# Reshaping a nanobody's loops against a Nitriliruptor protein

The starting design was a 126-residue nanobody directed at a pyridoxamine 5'-phosphate oxidase family protein from Nitriliruptor sp. Nothing here was measured: every structure and every effect on binding was computed.

Target sequence: MMHRAARTDHARSRDLASARHLGSAAPRLPSRTPNEAGGMGRLSMTSAELDGFFHEERVLRLATLDDEGWPAVAPVWFVWFDGAFWVWNLERAKRTPRLRAGTRCAFTVDAGVEYVELRGASGRLRATFIAEQDVPHEVRTGFSRKYLHTDEPLQPADHHAWIRFDPLTMASWDFRKQAA

Starting nanobody: EVQLQASGGGLVQAGGSLRLSCAASGRTSNTYAVAWFRQAPGKEREFVTAINWVDGSTSYTDSVKGRFTISRDNAKNTVYLEMNSLKPEDTAVYYCATVTPDGPVNVEEEDEYDYWGQGTQVTVSS

Computed backbone of the complex, before any changes:
């Protein structure tokens, strides 16, 4: 089946092609990510603040592209470790075969209700499926503590596959830094 | 792999009570929630109640609120369904199920659950 929608996205690909530093190498150092959104300047989070933020926050909104080029967005749980988001992904999720095929994906994690408390991060991701034997112990115990409230390491499950999401870009903001 | 064993069904008169058990074995440490579903003859399987294994919160379908109570015994890896004031409409095969999700989950949706026990028959005579 042939879709014409793919031809209309060509101009946006050129904009991405002009972006410096995308994607050819191994993931960048975990302590720092590029500020793609042009930054909030003094309102951006430091690496240490991002580590704390991603440890505290519980839901990552993952965006992927479906077969027709529509964005699909779903909430997922994650562990932040080694500069990456580790997701214990359900095999049956519609996104799973698309992620295995290398479809573009992006994320946001955010918190706060009132404007002066708003904080978050967003960016583009690279997905890598990780074999069970290669999943760090810290990721398994981190998931169990964060979401299952137990110290027992998360055991392998037939219906899950581990995905490591490496940020290719990241912008962040913490409006609490606007100090009164 | 989680294995679930549902038990405690039987025949009871309307207004009576039963207690169902769902015993879990195997890889139970990954459990996030346990639910009971039921299927009456000729009908689709429907949500009855769930308990979140992590925080103990519960939810109930409207038709059983105030009559059914779900609870857990972590030491025995067992979930109980106390059914009181039973009605003929409660006649069904009752199934327990558990979920190990990758994110926020609607615990009332049957499609969220990956591990299912064998059913136990509850029959309420008028």
């Amino acid at each position: 089946m042939m879709h014409r929608a793919a031809r209309t996205d060509h101009a946006r690909s050129r904009d991405l092609a002009s972006a410096r530093h995308l994607g050819s190498a191994a993931p960048r150092l975990p302590s720092r990510t590029p500020n793609e959104a042009g930054g909030m300047g003094r309102l951006s989070m430091t690496s240490a603040e991002l580590d704390g933020f991603f440890h505290e926050e519980r839901v990552l909104r993952l965006a992927t592209l479906d077969d027709e080029g529509w964005p699909a967005v779903a909430p997922v749980w994650f562990v932040w470790f080694d500069g990456a988001f580790w997701v214990w992904n359900l095999e049956r999720a519609k996104r799973t075969p698309r992620l295995r095929a290398g479809t573009r994906c992006a994320f946001t994690v955010d918190a706060g209700v009132e404007y002066v408390e708003l904080r978050g991060a967003s960016g583009r991701l690279r997905a890598t499926f990780i074999a069970e034997q290669d999943v760090p112990h810290e990721v398994r115990t981190g998931f169990s503590r964060k979401y299952l409230h137990t110290d027992e390491p998360l055991q392998p499950a037939d219906h899950h596959a581990w995905i490591r999401f490496d940020p290719l870009t990241m912008a962040s903001w913490d409006f609490r830094k606007q100090a009164a | 792999e989680v294995q679930l064993q549902a038990s405690g069904g039987g025949l009871v008169q309307a207004g009576g009570s039963l207690r169902l058990s769902c015993a879990a074995s195997g890889r139970t440490s990954n459990t996030y929630a346990v639910a009971w579903f039921r299927q009456a003859p000729g009908k689709e399987r429907e949500f009855v109640t769930a308990i979140n294994w992590v925080d103990g919160s519960t939810s109930y379908t409207d038709s059983v609120k105030g009559r059914f109570t779900i609870s857990r015994d972590n030491a025995k890896n067992t979930v109980y369904l106390e059914m009181n004031s039973l009605k003929p409409e409660d006649t069904a095969v009752y199934y327990c199920a558990t979920v190990t999700p990758d994110g926020p989950v609607n615990v009332e949706e049957e499609d969220e659950y990956d591990y299912w026990g064998q059913g136990t028959q509850v029959t309420v005579s008028s």

Residues are numbered sequentially along each chain, not by an antibody scheme. The nanobody's third binding loop, CDR3, supplied much of the interface. Its D102 formed a salt bridge with target R95, its P101 and P104 rested against target W77, and its D114 paired with target R92. In CDR1, R27 and N30 hydrogen-bonded to the target backbone at P156 and Q155, respectively, while V54 in CDR2 lay against target L148 and H149.

Each candidate was built from and compared with the best design so far, called the reference. All substitutions were in the nanobody.

1. S29L and P101F replaced a CDR1 serine that grazed the target around E152 and a proline resting on target W77. When the pair was modeled, the complex was greatly destabilized. No reliable placement emerged, so the cause was unclear, though losing proline's rigidity may have disturbed CDR3.

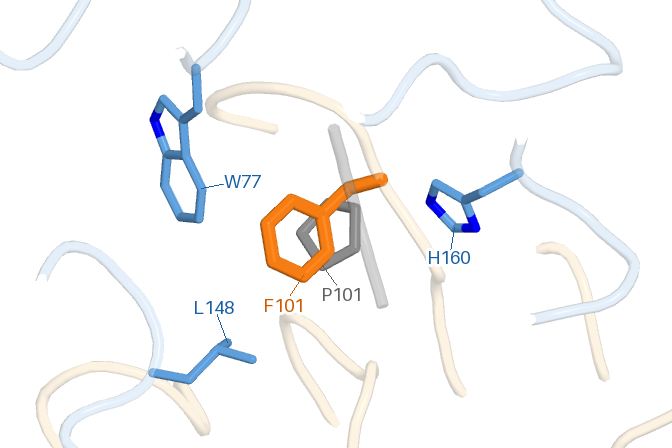
P101F with target W77, L148 and H160, showing the old side chain in gray, the new one in orange and target residues in blue. The close-ups each come from a single predicted structure, whose polar contacts are dashed; some don't hold up in repeat predictions, and the text doesn't count them.

2. R27L, V54A and G103A came together. R27 lay along target Q155 and bonded to P156, V54 met target L148 and H149, and G103 skimmed target P75, V76 and W77. The substitutions sharply weakened predicted binding. A54 and A103 kept similar contacts, but L27 made no lasting ones. Losing arginine's hydrogen bond may have hurt, as may restricting the flexible glycine.

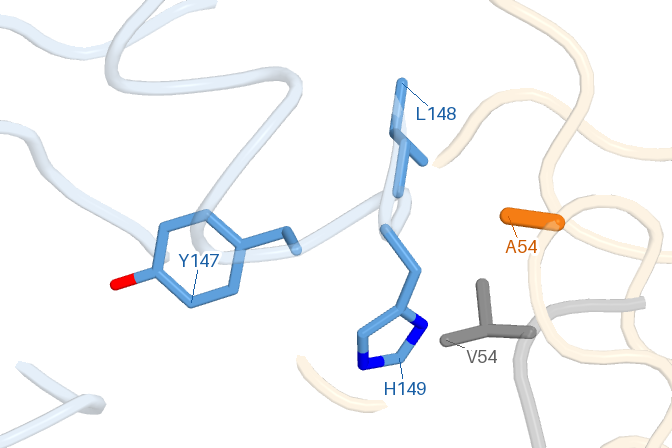
V54A with target Y147, L148 and H149.

3. T31R, V105Q and D111E altered the periphery: T31 brushed target L148, D111 brushed target R92, and V105 had no consistent partner. This candidate looked like a better binder than the reference in the predictions, and replaced it. E111 hydrogen-bonded through its backbone to target R92, and nanobody N30 gained packing against target Q155. The loops may have settled more snugly, though no single substitution could be credited.

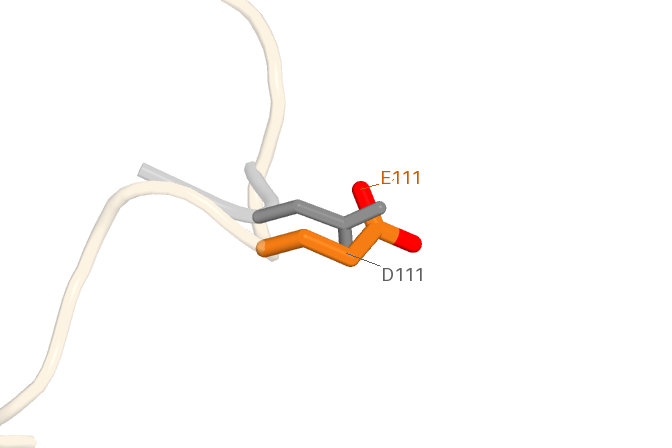
D111E, with no target residue near enough to draw.

4. R27Q and Y115L changed the arginine beside target Q155 and P156 and a CDR3 tyrosine lying against target H159. With both in place, the target was predicted to be engaged less well than by the reference. Q27 retained the packing but lost the hydrogen bond, and L115 lost steady contact. Both replacements may have lacked the necessary reach.

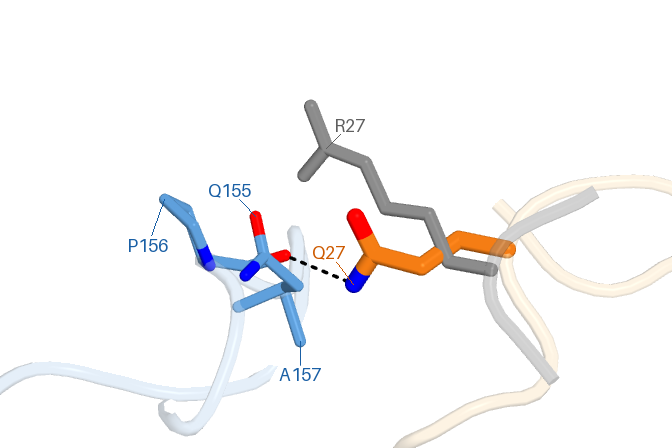
R27Q with target Q155, P156 and A157.

5. V54L and Y115L put leucines where valine met target L148 and H149 and tyrosine met target H159. The computed verdict on binding was strongly unfavorable. L54 only grazed its partners, L115 again disengaged, and nanobody N30 lost its hold on target L154 and Q155. Since Y115L also appeared in the previous, milder loss, the bulkier L54 may have added damage by shifting the neighboring loop.

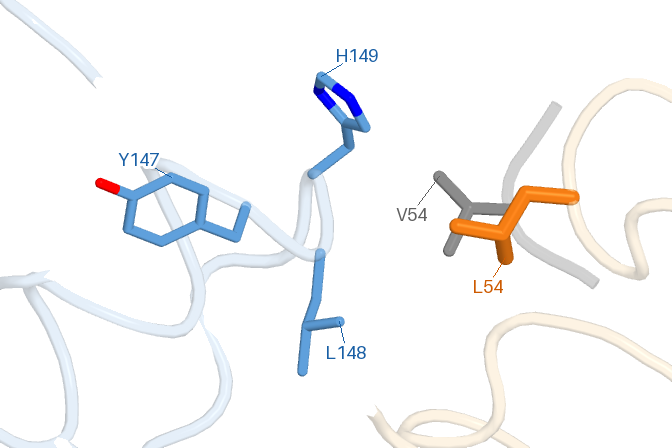
V54L with target Y147, L148 and H149.

6. P101A, G103R and Y115I changed the proline on target W77, the glycine skimming target P75 to W77, and the tyrosine on target H159. Modeling them left the complex far less stable, with no dependable binding arrangement. Arginine may have been too large for the glycine's space, but the effects could not be separated.

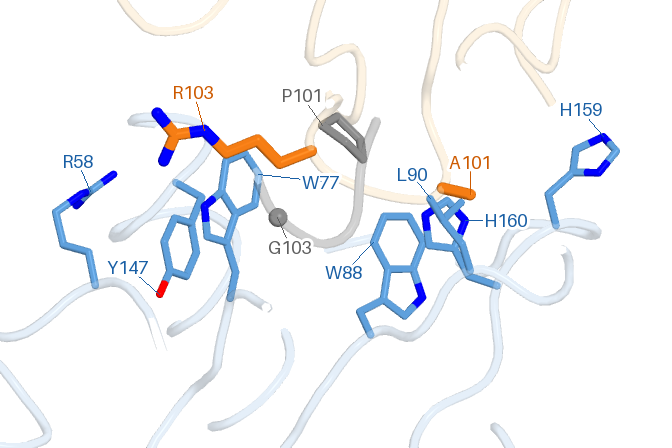
P101A and G103R laid onto the earlier design's pose, with target residues including W77, W88 and H160.

7. R31Q and P104I replaced an arginine lightly touching target L148 and a proline seated against target P75. Together they greatly weakened predicted binding, and the nanobody's position became uncertain. The proline was the likelier cause, because its ring both contacted the target and constrained the loop.

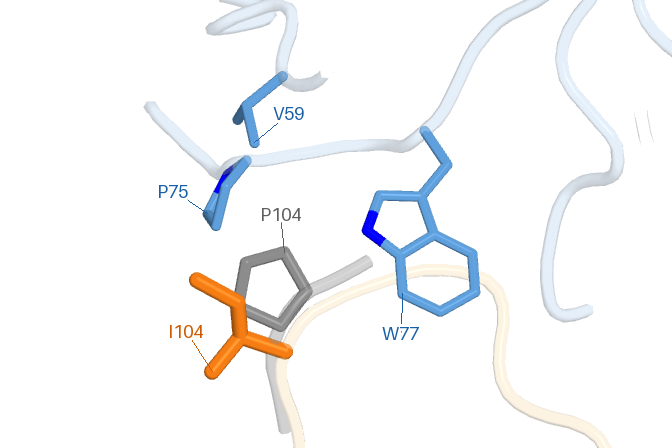
P104I with target V59, P75 and W77.

8. R27Y and D102F introduced aromatic rings. R27 had contacted target Q155 and P156. D102 had bonded to the backbones of target W77 and L90, nestled against N89 and L90, and paired with R95. The modeled variant looked like a far worse binder than the reference and could not be placed reliably. Phenylalanine cannot form aspartate's salt bridge, making it a plausible mismatch for this polar site.

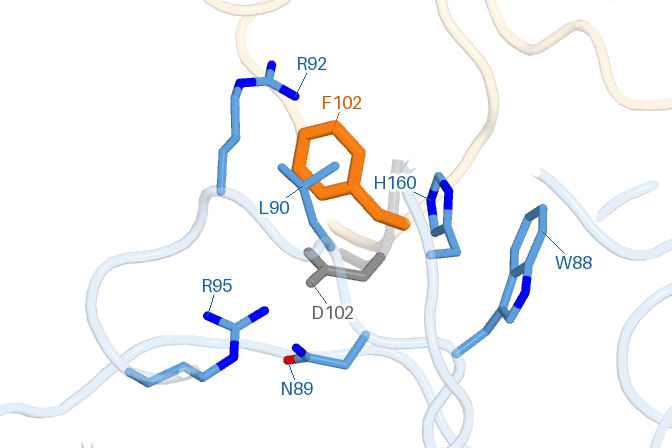
D102F with target W88, N89, L90, R92, R95 and H160.

9. S29Y, N30M and G103V enlarged three residues. In the reference, S29 hydrogen-bonded to target E152, N30 held target L154 and Q155, and G103 skimmed target P75 to W77. With these substitutions, predicted engagement was much poorer, and no trustworthy arrangement emerged. Lost CDR1 hydrogen bonds and crowding in CDR3 were both possible reasons.

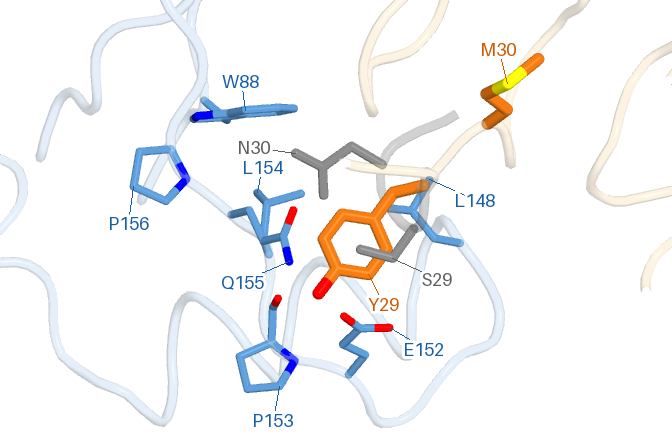
N30M and S29Y laid onto the earlier design's pose, with target residues including E152, L154 and Q155.

10. N30G removed the side chain bonded to target Q155, while D114E lengthened the acid paired with target R92 and touching H159. The predicted binding verdict was unfavorable. E114 kept the salt bridge, added packing against target L90 and R92, and hydrogen-bonded to H159, but G30 merely brushed target L148 and L154. Losing the asparagine probably outweighed those gains.

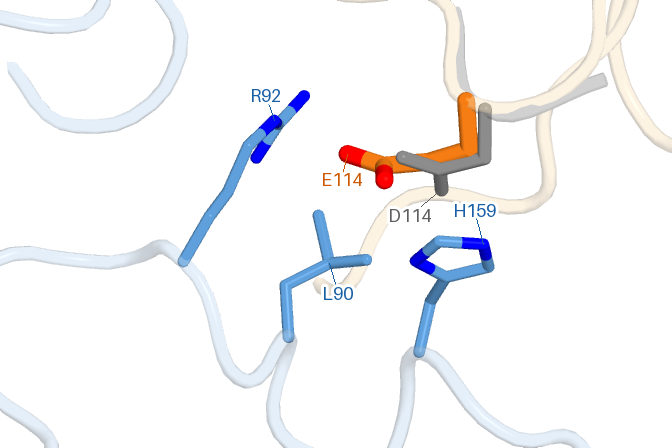
D114E with target L90, R92 and H159.

11. N30D and G103S made small chemical changes to the asparagine on target L154 and Q155 and the glycine near target P75 to W77. When they were modeled, the complex was heavily destabilized. S103 still skimmed the same surface, while D30 lost the packing and hydrogen bond. Aspartate's side chain cannot donate to a backbone carbonyl as asparagine's can, a likely explanation, although the serine may also have contributed.

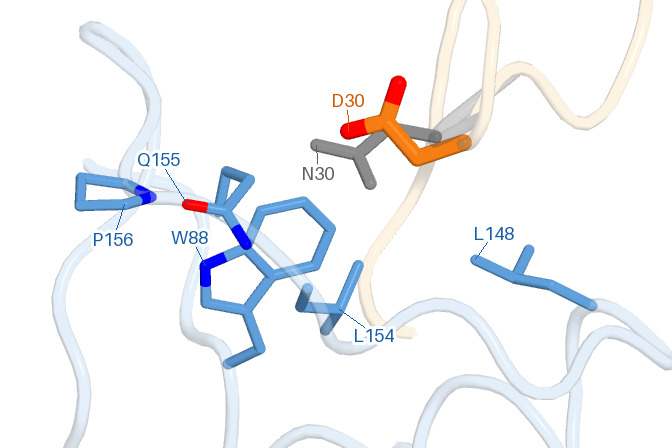
N30D with target W88, L148, L154, Q155 and P156.

12. R31Y, V54P and G103F spanned all three loops, changing the arginine near target L148, the valine on target L148 and H149, and the glycine beside target P75 to W77. They severely weakened predicted binding and left no credible placement. Proline may have distorted CDR2, or phenylalanine may have crowded CDR3 against the target.

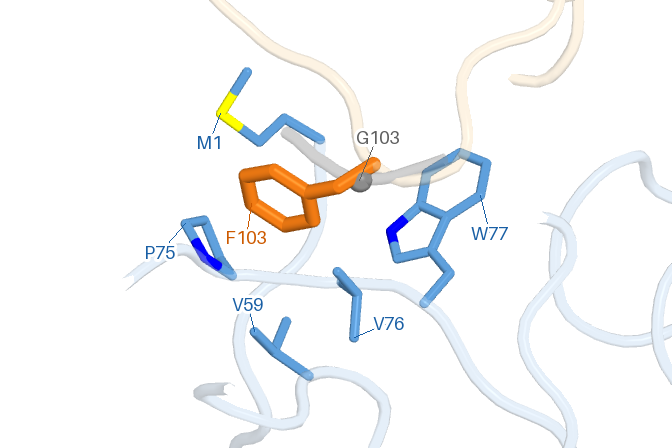
G103F with target M1, V59, P75, V76 and W77.

13. W53L and T100E changed a CDR2 tryptophan without a steady partner and a CDR3 threonine that leaned on target W88 and bonded through its backbone to target H160. The modeled candidate looked like a better binder and became the reference. E100 preserved those interactions, and L53 remained unengaged. Nanobody R27 gained packing against target A157, while nanobody E111 lost its bond to target R92. These contacts did not clearly explain the improvement.

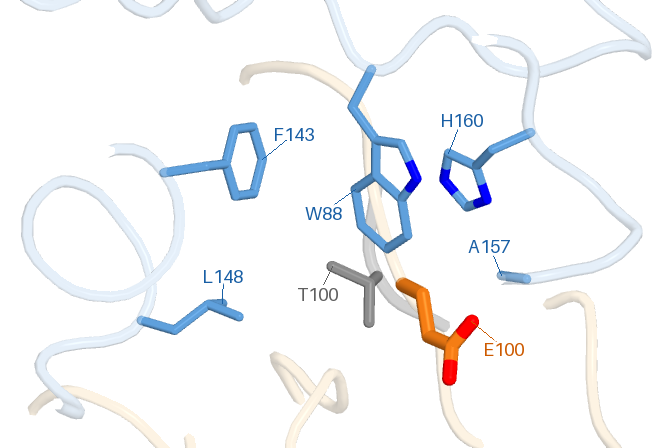
T100E with target W88, F143, L148, A157 and H160.

14. Q105I and N106K changed adjacent CDR3 residues, neither in lasting contact with the target. With them in place, the target was predicted to be engaged better, and both were carried forward. Neither new residue gained a steady contact, so the benefit may have been indirect, perhaps through loop shape.

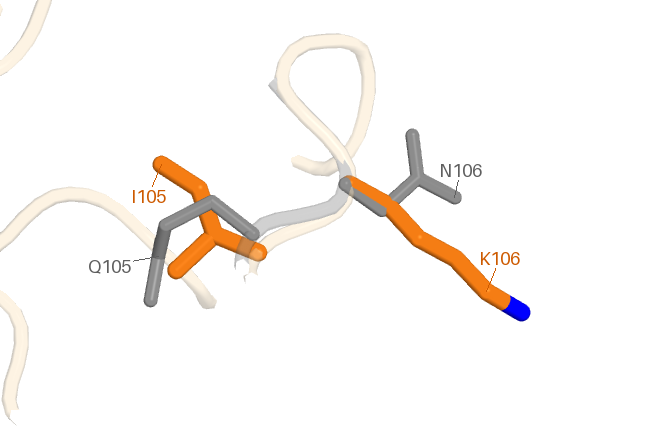
Q105I and N106K, with the old binder laid onto the new pose and no target residue near enough to draw.

15. Y32N, G103L and Y115N replaced a tyrosine on target W77, the glycine near target P75 to W77, and the tyrosine that now both touched and hydrogen-bonded to target H159. The computed verdict was strongly unfavorable, with the binding geometry unresolved. Removing aromatic packing while adding bulk at the glycine could have spoiled the fit.

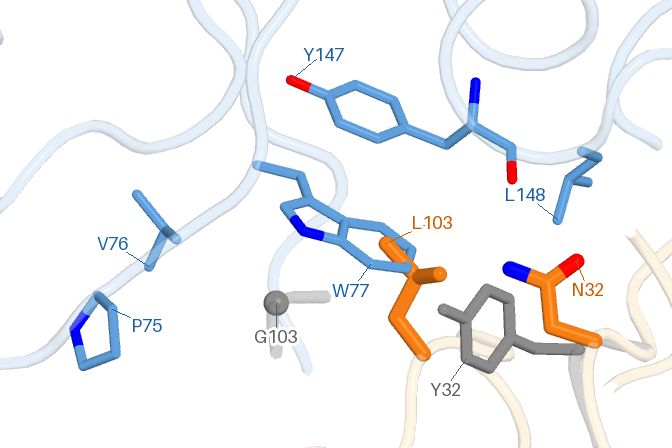
G103L and Y32N laid onto the earlier design's pose, with target P75, V76, W77, Y147 and L148.

16. E100Q and D114N neutralized two acids, the first contacting target W88 and H160, the second paired with target R92. When they were modeled, the complex was destabilized. Q100 kept its contacts, but N114 lost the salt bridge. Nanobody R27 traded its packing for a hydrogen bond to target P156, and nanobody E111 regained its bond to target R92. The missing charge pair was the simplest explanation, though it was not isolated.

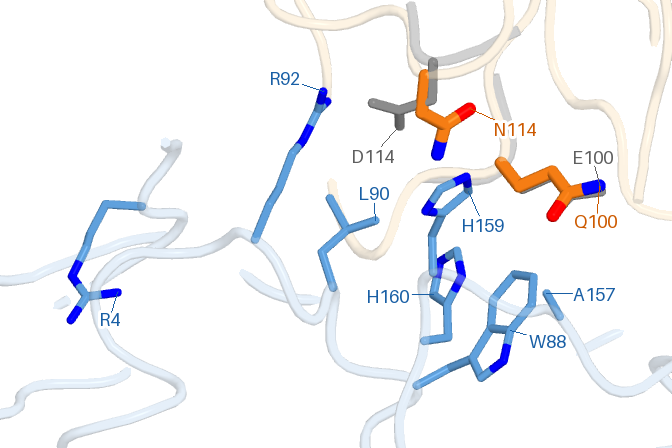
E100Q and D114N with target residues including W88, R92, H159 and H160.

The best design was candidate 14, predicted to bind far better than the start and modeled with a confident interface. Relative to the start, it carried T31R, W53L, T100E, V105I, N106K and D111E.

Final nanobody: EVQLQASGGGLVQAGGSLRLSCAASGRTSNRYAVAWFRQAPGKEREFVTAINLVDGSTSYTDSVKGRFTISRDNAKNTVYLEMNSLKPEDTAVYYCATVEPDGPIKVEEEEEYDYWGQGTQVTVSS

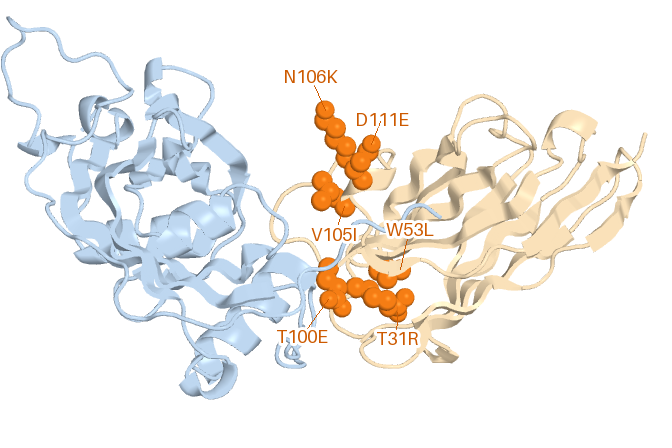
The final complex, with the target in pale blue, the nanobody in pale orange and side chains differing from the start as orange spheres.

The predictions favored preserving the central contacts and varying their surroundings, as the retained substitutions mostly lay at or beyond the interface's edge. Because substitutions always came in groups, preferences at individual positions remained inferences.

In CDR3, the favored binder offered acids at 102 and 114 for target R95 and R92, prolines at 101 and 104 around target W77, and tyrosine at 115 for target H159. Position 100 held target W88 and H160 with each side chain tried, and glutamate was retained. The other loops supplied a long arginine at 27, a small hydroxyl at 29 and a hydrogen-bond-donating amide at 30 for the target's E152 to A157 stretch, plus tyrosine at 32 for target W77 and a compact valine at 54 for target L148 and H149.

The predictions argued against removing the salt-bridging acids, the prolines, N30 or Y115, and against adding a side chain at nanobody G103. Every candidate that replaced that glycine, even with alanine or serine, was predicted to bind far worse.